Scientist: The target is an outer membrane lipoprotein-sorting protein from Verrucomicrobiota, possibly just one domain: MTLLTIAAFLALAAASHADETVAAKATSGRFQITQEYHEYQGDKGDQGEFVETVRFADTTLPSVRLSGMPWPGNYHISPDEHWLLRTQKTGSGESIAMLYHIEENGRVSEVIGFDDLLWNVFDSNSPVRKKELYHNRVSEAAWADDSATLTIVLKGTEASSPGDDIECPVIYNLKTNKALLKPSSSKPDTKSPP

The starting binder is a nanobody, numbered sequentially rather than by an antibody scheme: QVQLVESGGGLVQAGGSLRLSCAASGSKSLVYDWGWYRQAPGKQREVVATSISGRSPKYADSVKGRFTISRDNDKNTVDLQMNNLKPEDTADYYCRAEIPTRSGDGLDYWGQGTQVTVSS

The two are predicted to dock like this:
């Protein structure tokens, strides 16, 4: 029974590799995220989105479909494999962060409003607000080794300062569900006088 | 091959209006992300307005209330209605389009530009 299912899964992955790809795989092999572009007819041309799916090696657990976009998501799995960070392009030079909890029983749930939670750090620490920026994006993201902390760098650009990016490094703590401005590096500030 | 063709630029008196248009010729896919940019002599190119499918338009502060971006998915075009024009609006105006691809790579296209000159 499991051999046939495993063979079908591996054969399906190999047979569908022309259109379907593995975006991320848990180190244990417990699950992976697959992506497949699905087209549909529009009035004036091709339209479509990527189908993003969490697939478990345990065949008793159903696959879970995530939200789709015209661009594929990028995924960062926590070291304990219980959390999935997705960075998702939403437009030219724009992206958002999405956070999912992956439970042992195969339940996948999204932390609602996660991108807004991160950007609230910027709005709380800047005279300029997120809605006044262009090309708002997630440029870097990393899990801490304990799987409890995410470090995320948010970026955006003021229309009055084209070519200059504003960076907002954020630390998010899973246990408290809070984001804080990341402390500055230990490098001295050598910026010149006024 | 996809080409963006701007039109509608020209010379106009201050307080006047112009309507710029940009068409994505040669594309089988709808443009998802349209933008208008401008570059005055000696200055960096700046964003004027953007239209991303399914979202409200966004405008630079300097043009809010005077400029309106609109898109026509039937024609795969984007327009920029420019009202109450000022001499500081004088620039080359460029349209930009990002078109998603099957491979997941977005392709960026830029028009060659259309000149807008606002006389005092």
């Amino acid at each position: 029974m499991t051999l046939l299912t495993i063979a079908a899964f591996l054969a399906l992955a190999a047979a569908s590799h022309a259109d379907e790809t593995v975006a991320a795989k848990a180190t244990s092999g417990r699950f992976q995220i697959t992506q497949e572009y699905h087209e549909y007819q529009g009035d004036k041309g091709d339209q479509g989105e990527f189908v993003e799916t969490v697939r478990f090696a345990d065949t008793t657990l159903p696959s879970v479909r995530l939200s789709g976009m015209p661009w594929p998501g990028n995924y960062h799995i926590s070291p304990d494999e219980h959390w999935l960070l997705r960075t998702q392009k939403t437009g030219s030079g724009e992206s958002i962060a999405m956070l999912y909890h992956i439970e042992e029983n195969g339940r996948v749930s999204e932390v609602i409003g996660f991108d807004d939670l991160l950007w609230n750090v910027f709005d709380s620490n800047s005279p300029v607000r997120k809605k006044e920026l262009y090309h708002n994006r997630v440029s870097e993201a990393a899990w801490a080794d304990d799987s409890a902390t995410l470090t995320i760098v948010l970026k955006g650009t003021e229309a009055s300062s084209p070519g200059d990016d504003i960076e907002c490094p954020v630390i998010y703590n899973l246990k408290t569900n809070k984001a804080l401005l990341k402390p500055s590096s230990s490098k001295p500030d050598t910026k010149s006088p006024p | 091959q996809v080409q963006l063709v701007e039109s509608g630029g020209g010379l106009v008196q201050a307080g006047g209006s112009l309507r710029l248009s940009c068409a994505a010729s040669g594309s089988k896919s709808l443009v998802y992300d349209w933008g208008w940019y401008r570059q005055a002599p000696g200055k960096q190119r700046e964003v004027v307005a953007t239209s991303i499918s399914g979202r409200s338009p966004k405008y630079a502060d300097s043009v809010k209330g005077r400029f309106t971006i609109s898109r026509d998915n039937d024609k795969n075009t984007v327009d920029l209605q420019m009202n109450n024009l000022k001499p500081e609006d004088t620039a080359d105006y460029y349209c930009r389009a990002e078109i998603p691809t099957r491979s997941g790579d977005g392709l960026d296209y830029w028009g060659q530009g259309t000149q807008v000159t606002v006389s005092s």

Where does it sit?

Colleague: It lies across the target's strands and loops, reaching Y37 and E39, K44 and D46, P70 and W71, the stretch from K89 to E94, and Y134. All structures and binding outcomes here are computed predictions, not laboratory measurements.

Scientist: What does S29->T do? This CDR1 serine only grazes the target's D46.

Colleague: The modelled interaction is essentially unchanged. Threonine brushes D46 just as lightly, so its extra methyl seems to add little. The starting design remains the reference, our best so far.

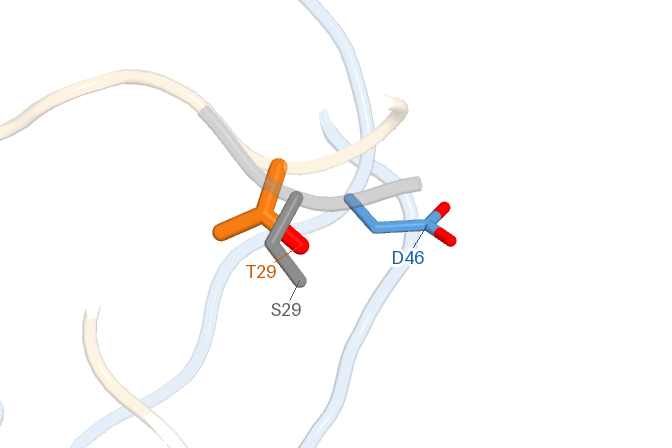
S29->T beside target D46, with the old side chain gray, the new one orange and target residues blue. The close-ups each come from a single predicted structure, whose polar contacts are dashed; the text counts only contacts that most of the models share.

Scientist: And D33->Y + R102->A? In CDR1, D33 hydrogen-bonds to the backbone of target S92. In CDR3, R102 rests against target Y37 and forms a salt bridge with E39.

Colleague: The pair is predicted to diminish binding, and the variant cannot be placed reliably. Alanine cannot keep the salt bridge and tyrosine may crowd S92, but their effects are inseparable here.

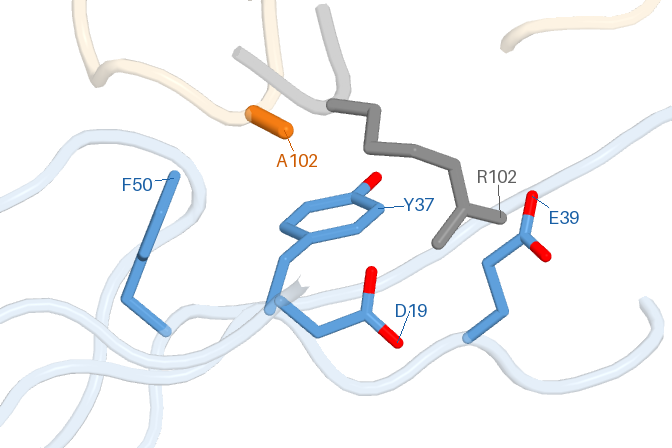
R102->A laid onto the reference pose, with target D19, Y37, E39 and F50.

Scientist: What about T101->V in CDR3, where threonine skims the target's Y37 and F50?

Colleague: The modelled interaction gets weaker, with no dependable pose. Such faint contacts don't explain that. Valine is similar in size but lacks the hydroxyl, which might help shape the loop.

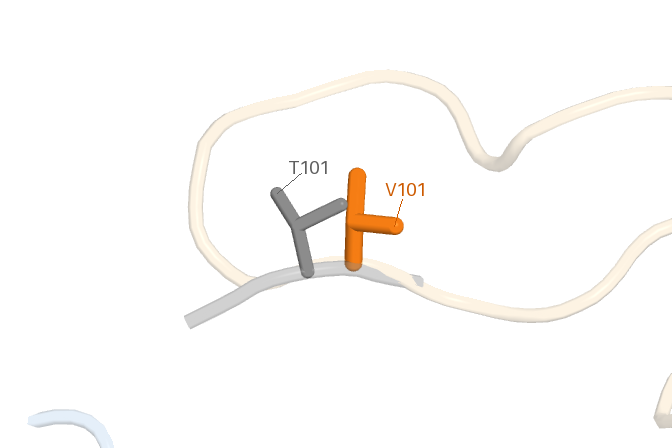
T101->V, with no target residue close enough to be drawn.

Scientist: Take I52->W + G104->L. CDR2's I52 lightly meets target T90, G91 and E94, while CDR3's G104 brushes F50, W71 and P72.

Colleague: Together they are predicted to diminish binding, and the placement becomes uncertain. Both add bulk, and either might fit poorly.

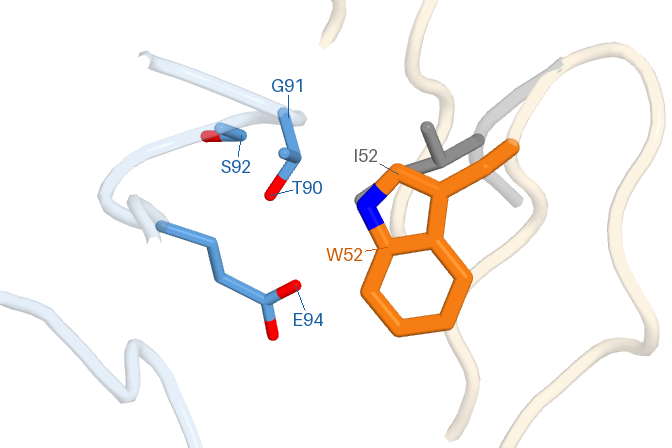
I52->W near target T90, G91, S92 and E94.

Scientist: How does K28->T + R55->G fare? CDR1's K28 makes a backbone hydrogen bond with target D46. CDR2's R55 hydrogen-bonds to T90 and pairs with E94.

Colleague: The modelled interaction weakens, leaving no trustworthy pose. I suspect the loss of R55, since threonine can still bond through its backbone whereas glycine replaces none of arginine's side-chain contacts.

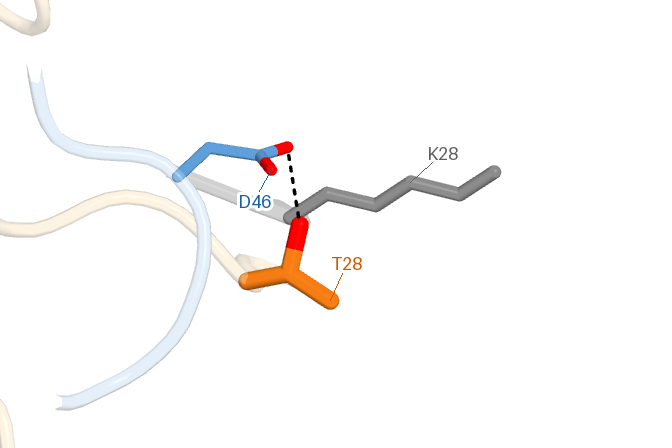
K28->T beside target D46.

Scientist: Consider D33->G + R96->W + E98->V. All three original residues hydrogen-bond to target S92. CDR3's E98 also lies against W71 and forms a salt bridge with K89.

Colleague: This variant is predicted to diminish binding, and its position is unclear. Removing three polar partners of S92 at once probably dismantles that network.

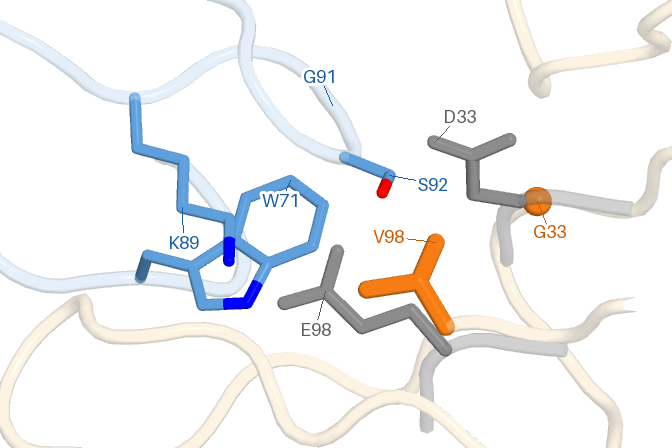
E98->V and D33->G laid onto the reference pose, with target W71, K89, G91 and S92.

Scientist: And D33->G + K58->R + R96->G? Besides the two S92 partners, that changes CDR2's K58, which bonds to the target's L133 backbone and leans on Y134.

Colleague: The modelled interaction gets weaker, without a reliable pose. Arginine preserves the charge at 58, so the glycines seem likelier culprits, though no substitution is isolated.

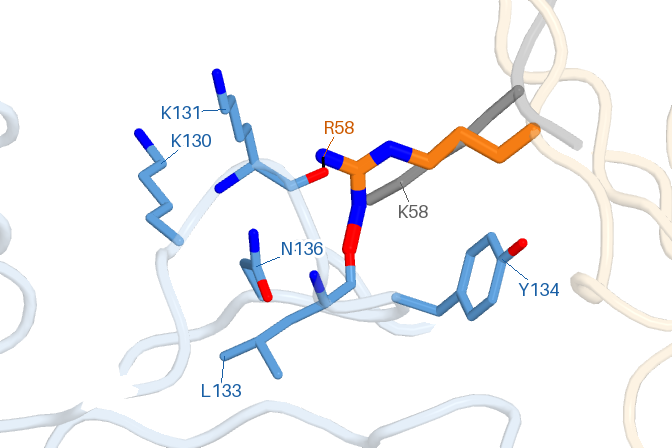
K58->R near target K130, K131, L133, Y134 and N136.

Scientist: What happens with S29->H + Y32->H + K58->T? S29 grazes target D46, CDR1's Y32 sits against P70 and W71, and K58 holds L133 and Y134.

Colleague: They are predicted to diminish binding, and no convincing arrangement emerges. Histidine offers P70 and W71 a smaller, more polar ring, and threonine is probably too short to reach L133. Either could matter.

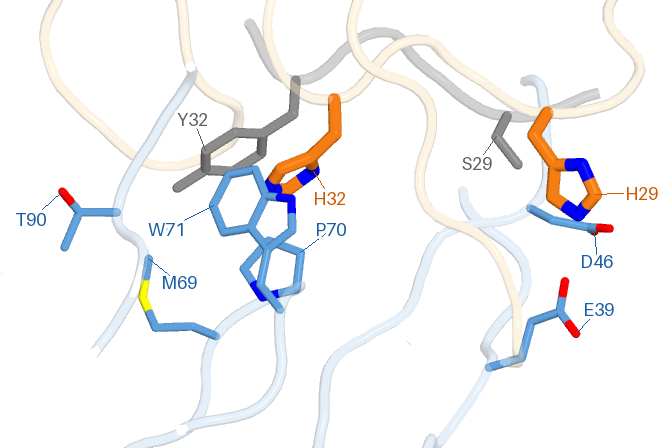
Y32->H and S29->H, with target residues including E39, D46, P70 and W71.

Scientist: What about R96->N alone? This CDR3 arginine hydrogen-bonds to target S92.

Colleague: Predicted binding holds about level. Asparagine makes only glancing contact with S92, so that bond appears dispensable while the binder's D33 and E98 remain. The reference keeps R96.

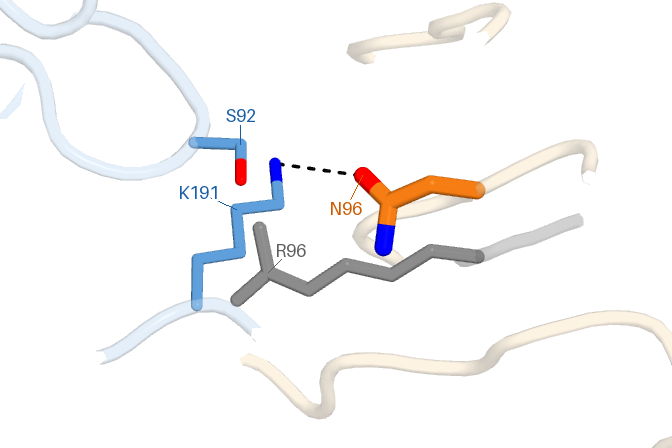
R96->N with target S92 and K191.

Scientist: And R102->I alone, at the arginine touching target Y37 and E39?

Colleague: The modelled interaction gets weaker, and the pose is doubtful. Isoleucine is shorter and uncharged, so it presumably leaves E39 without a partner and reaches Y37 less well.

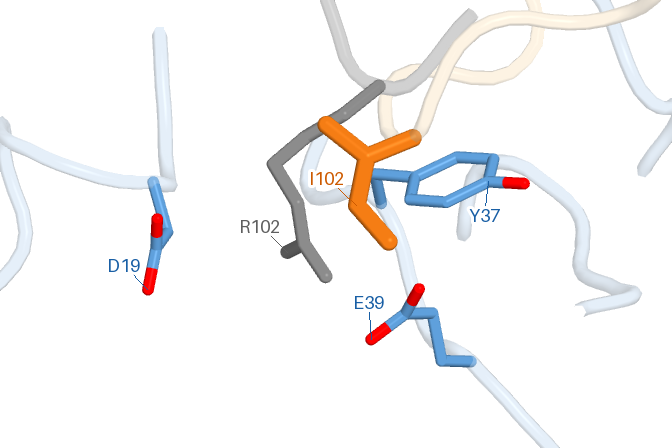
R102->I laid onto the reference pose, with target D19, Y37 and E39.

Scientist: How about R55->N + R102->Y + G106->T? The arginines pair with target E94 and E39 respectively, and CDR3's G106 just brushes W71.

Colleague: The combination is predicted to diminish binding, with no settled placement. Losing two salt bridges is a plausible cause, although threonine could also constrain the loop. The starting design is still the reference.

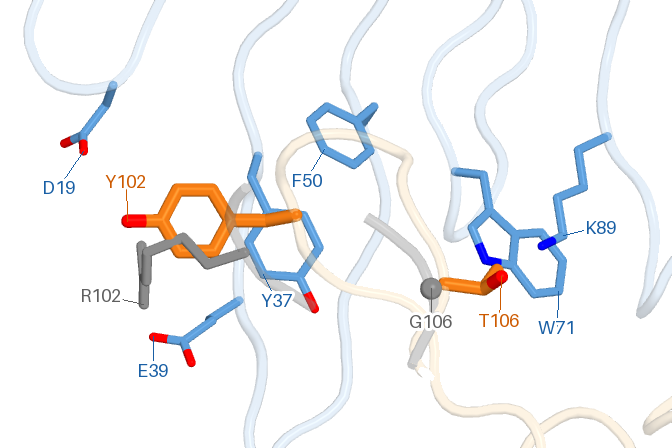
R102->Y and G106->T laid onto the reference pose, with target residues including Y37, E39, W71 and K89.

Scientist: What does S29->R do, at the serine grazing target D46?

Colleague: It is predicted to boost binding. Arginine lies against the target's Y37, hydrogen-bonds to it and forms a salt bridge with E39. Its length and positive charge apparently reach partners that serine and threonine cannot. This variant becomes the reference.

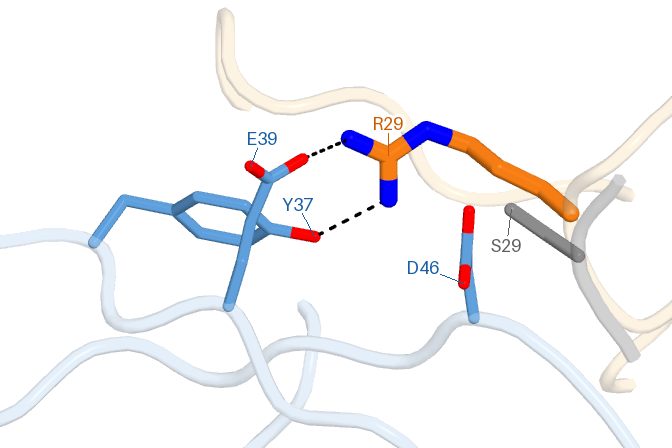
S29->R with target Y37, E39 and D46.

Scientist: On that background, what about K28->T + E98->S + G104->W? K28 now only skims target D46. E98 pairs with K89 and bonds to the S92 backbone, and G104 brushes F50, W71 and P72.

Colleague: The modelled interaction gets much weaker, and the binder cannot be positioned with confidence. Serine gives up the salt bridge and tryptophan adds considerable bulk, but this variant alone cannot apportion the blame.

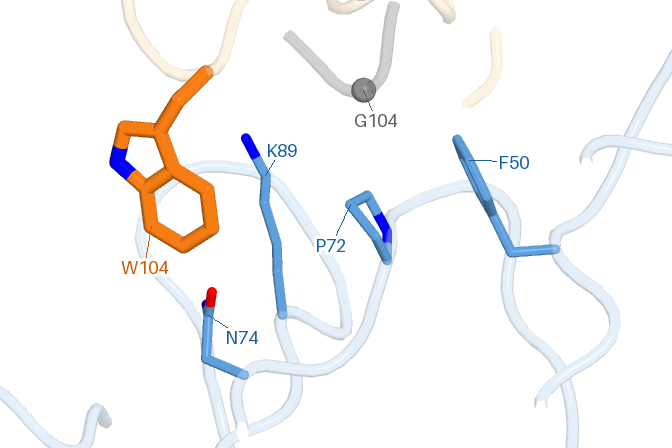
G104->W laid onto the reference pose, with target F50, P72, N74 and K89.

Scientist: And K28->T + G104->W, replacing those same two lightly touching residues while retaining E98?

Colleague: The modelled interaction gets stronger, making this the new reference. T28 hydrogen-bonds to target D46, both backbone to backbone and through a further bond. W104 nestles against N74, T87, Q88, K89 and S95, and its backbone bonds to K89. The binder's E98 gains a hydrogen bond to W71, while R102 loses its salt bridge with E39.

The indole seems to cover surface that glycine left bare, though the two substitutions share the credit. Only E98->S separates this variant from the previous one, so the glutamate matters greatly in this setting.

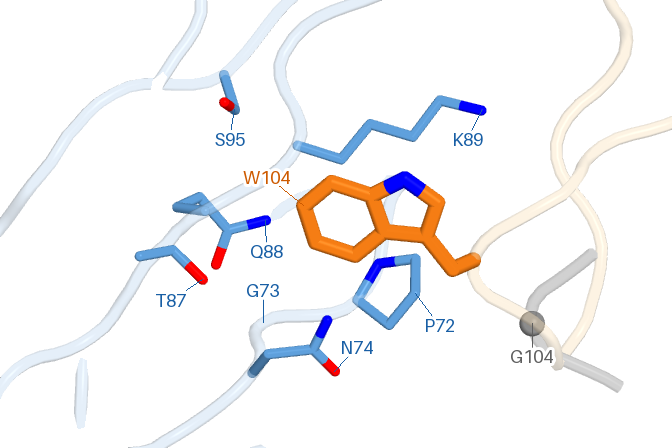
G104->W with the old binder laid onto the new pose, showing target P72, G73, N74, T87, Q88, K89 and S95.

Scientist: What about I52->K + E98->S + D108->L? I52 lightly meets target W71, T90, G91 and E94. E98 bonds to W71, K89 and S92, and CDR3's D108 has no steady contact.

Colleague: These are predicted to boost binding greatly, and all three join the reference. K52 forms a salt bridge with target E94 and hydrogen-bonds to the S92 backbone. S98 only brushes W71 and S92, and L108 grazes S92.

Elsewhere, the binder's L30 meets target K44, its Y32 bonds to Q47, and its E46 touches S160. In exchange, R29 loses its hydrogen bond to target Y37, Y32 leaves W71, and W104 leaves Q88.

So I52->K and D108->L together more than overcome the earlier cost of E98->S. Lysine may take over the glutamate's hold on the S92 backbone, and removing negative charge may ease the approach to an acidic site, but neither idea is tested separately.

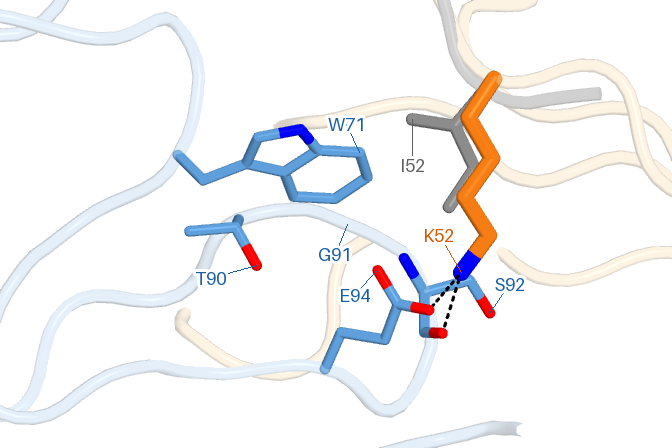
I52->K with target W71, T90, G91, S92 and E94.

Scientist: Which design comes out best overall?

Colleague: That one, with a confidently modelled interface and far stronger predicted binding than the start. It carries K28->T + S29->R + I52->K + E98->S + G104->W + D108->L: QVQLVESGGGLVQAGGSLRLSCAASGSTRLVYDWGWYRQAPGKQREVVATSKSGRSPKYADSVKGRFTISRDNDKNTVDLQMNNLKPEDTADYYCRASIPTRSWDGLLYWGQGTQVTVSS

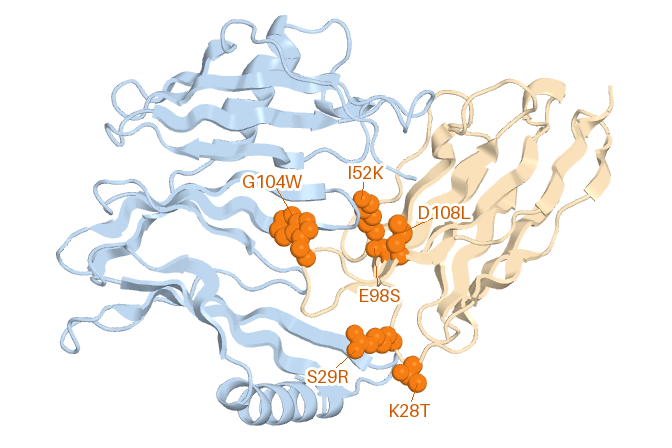
The final complex, with the target pale blue, the binder pale orange and side chains that differ from the start as orange spheres.

Scientist: So what does this target want from a binder?

Colleague: The predictions favor long, positive side chains facing its glutamates: binder R29 at E39, and K52 and R55 at E94. R29 has the clearest support, since it was introduced alone. They also favor tryptophan at 104, against the target's P72 to N74, K89 and S95, along with threonine at 28 bonding to D46.

The best design retains binder D33 and R96 at target S92, Y32 and P100 against P70, and R102 against Y37. Binder residues 58 to 60 hold the target's Y134 loop, helped by framework V47.

The predictions argue against valine at 101, isoleucine at 102, and stripping several polar contacts at once. They disfavor serine at 98 by itself in the T28 and W104 background, yet accept it alongside K52 and L108, so that position must be judged together with its neighbors.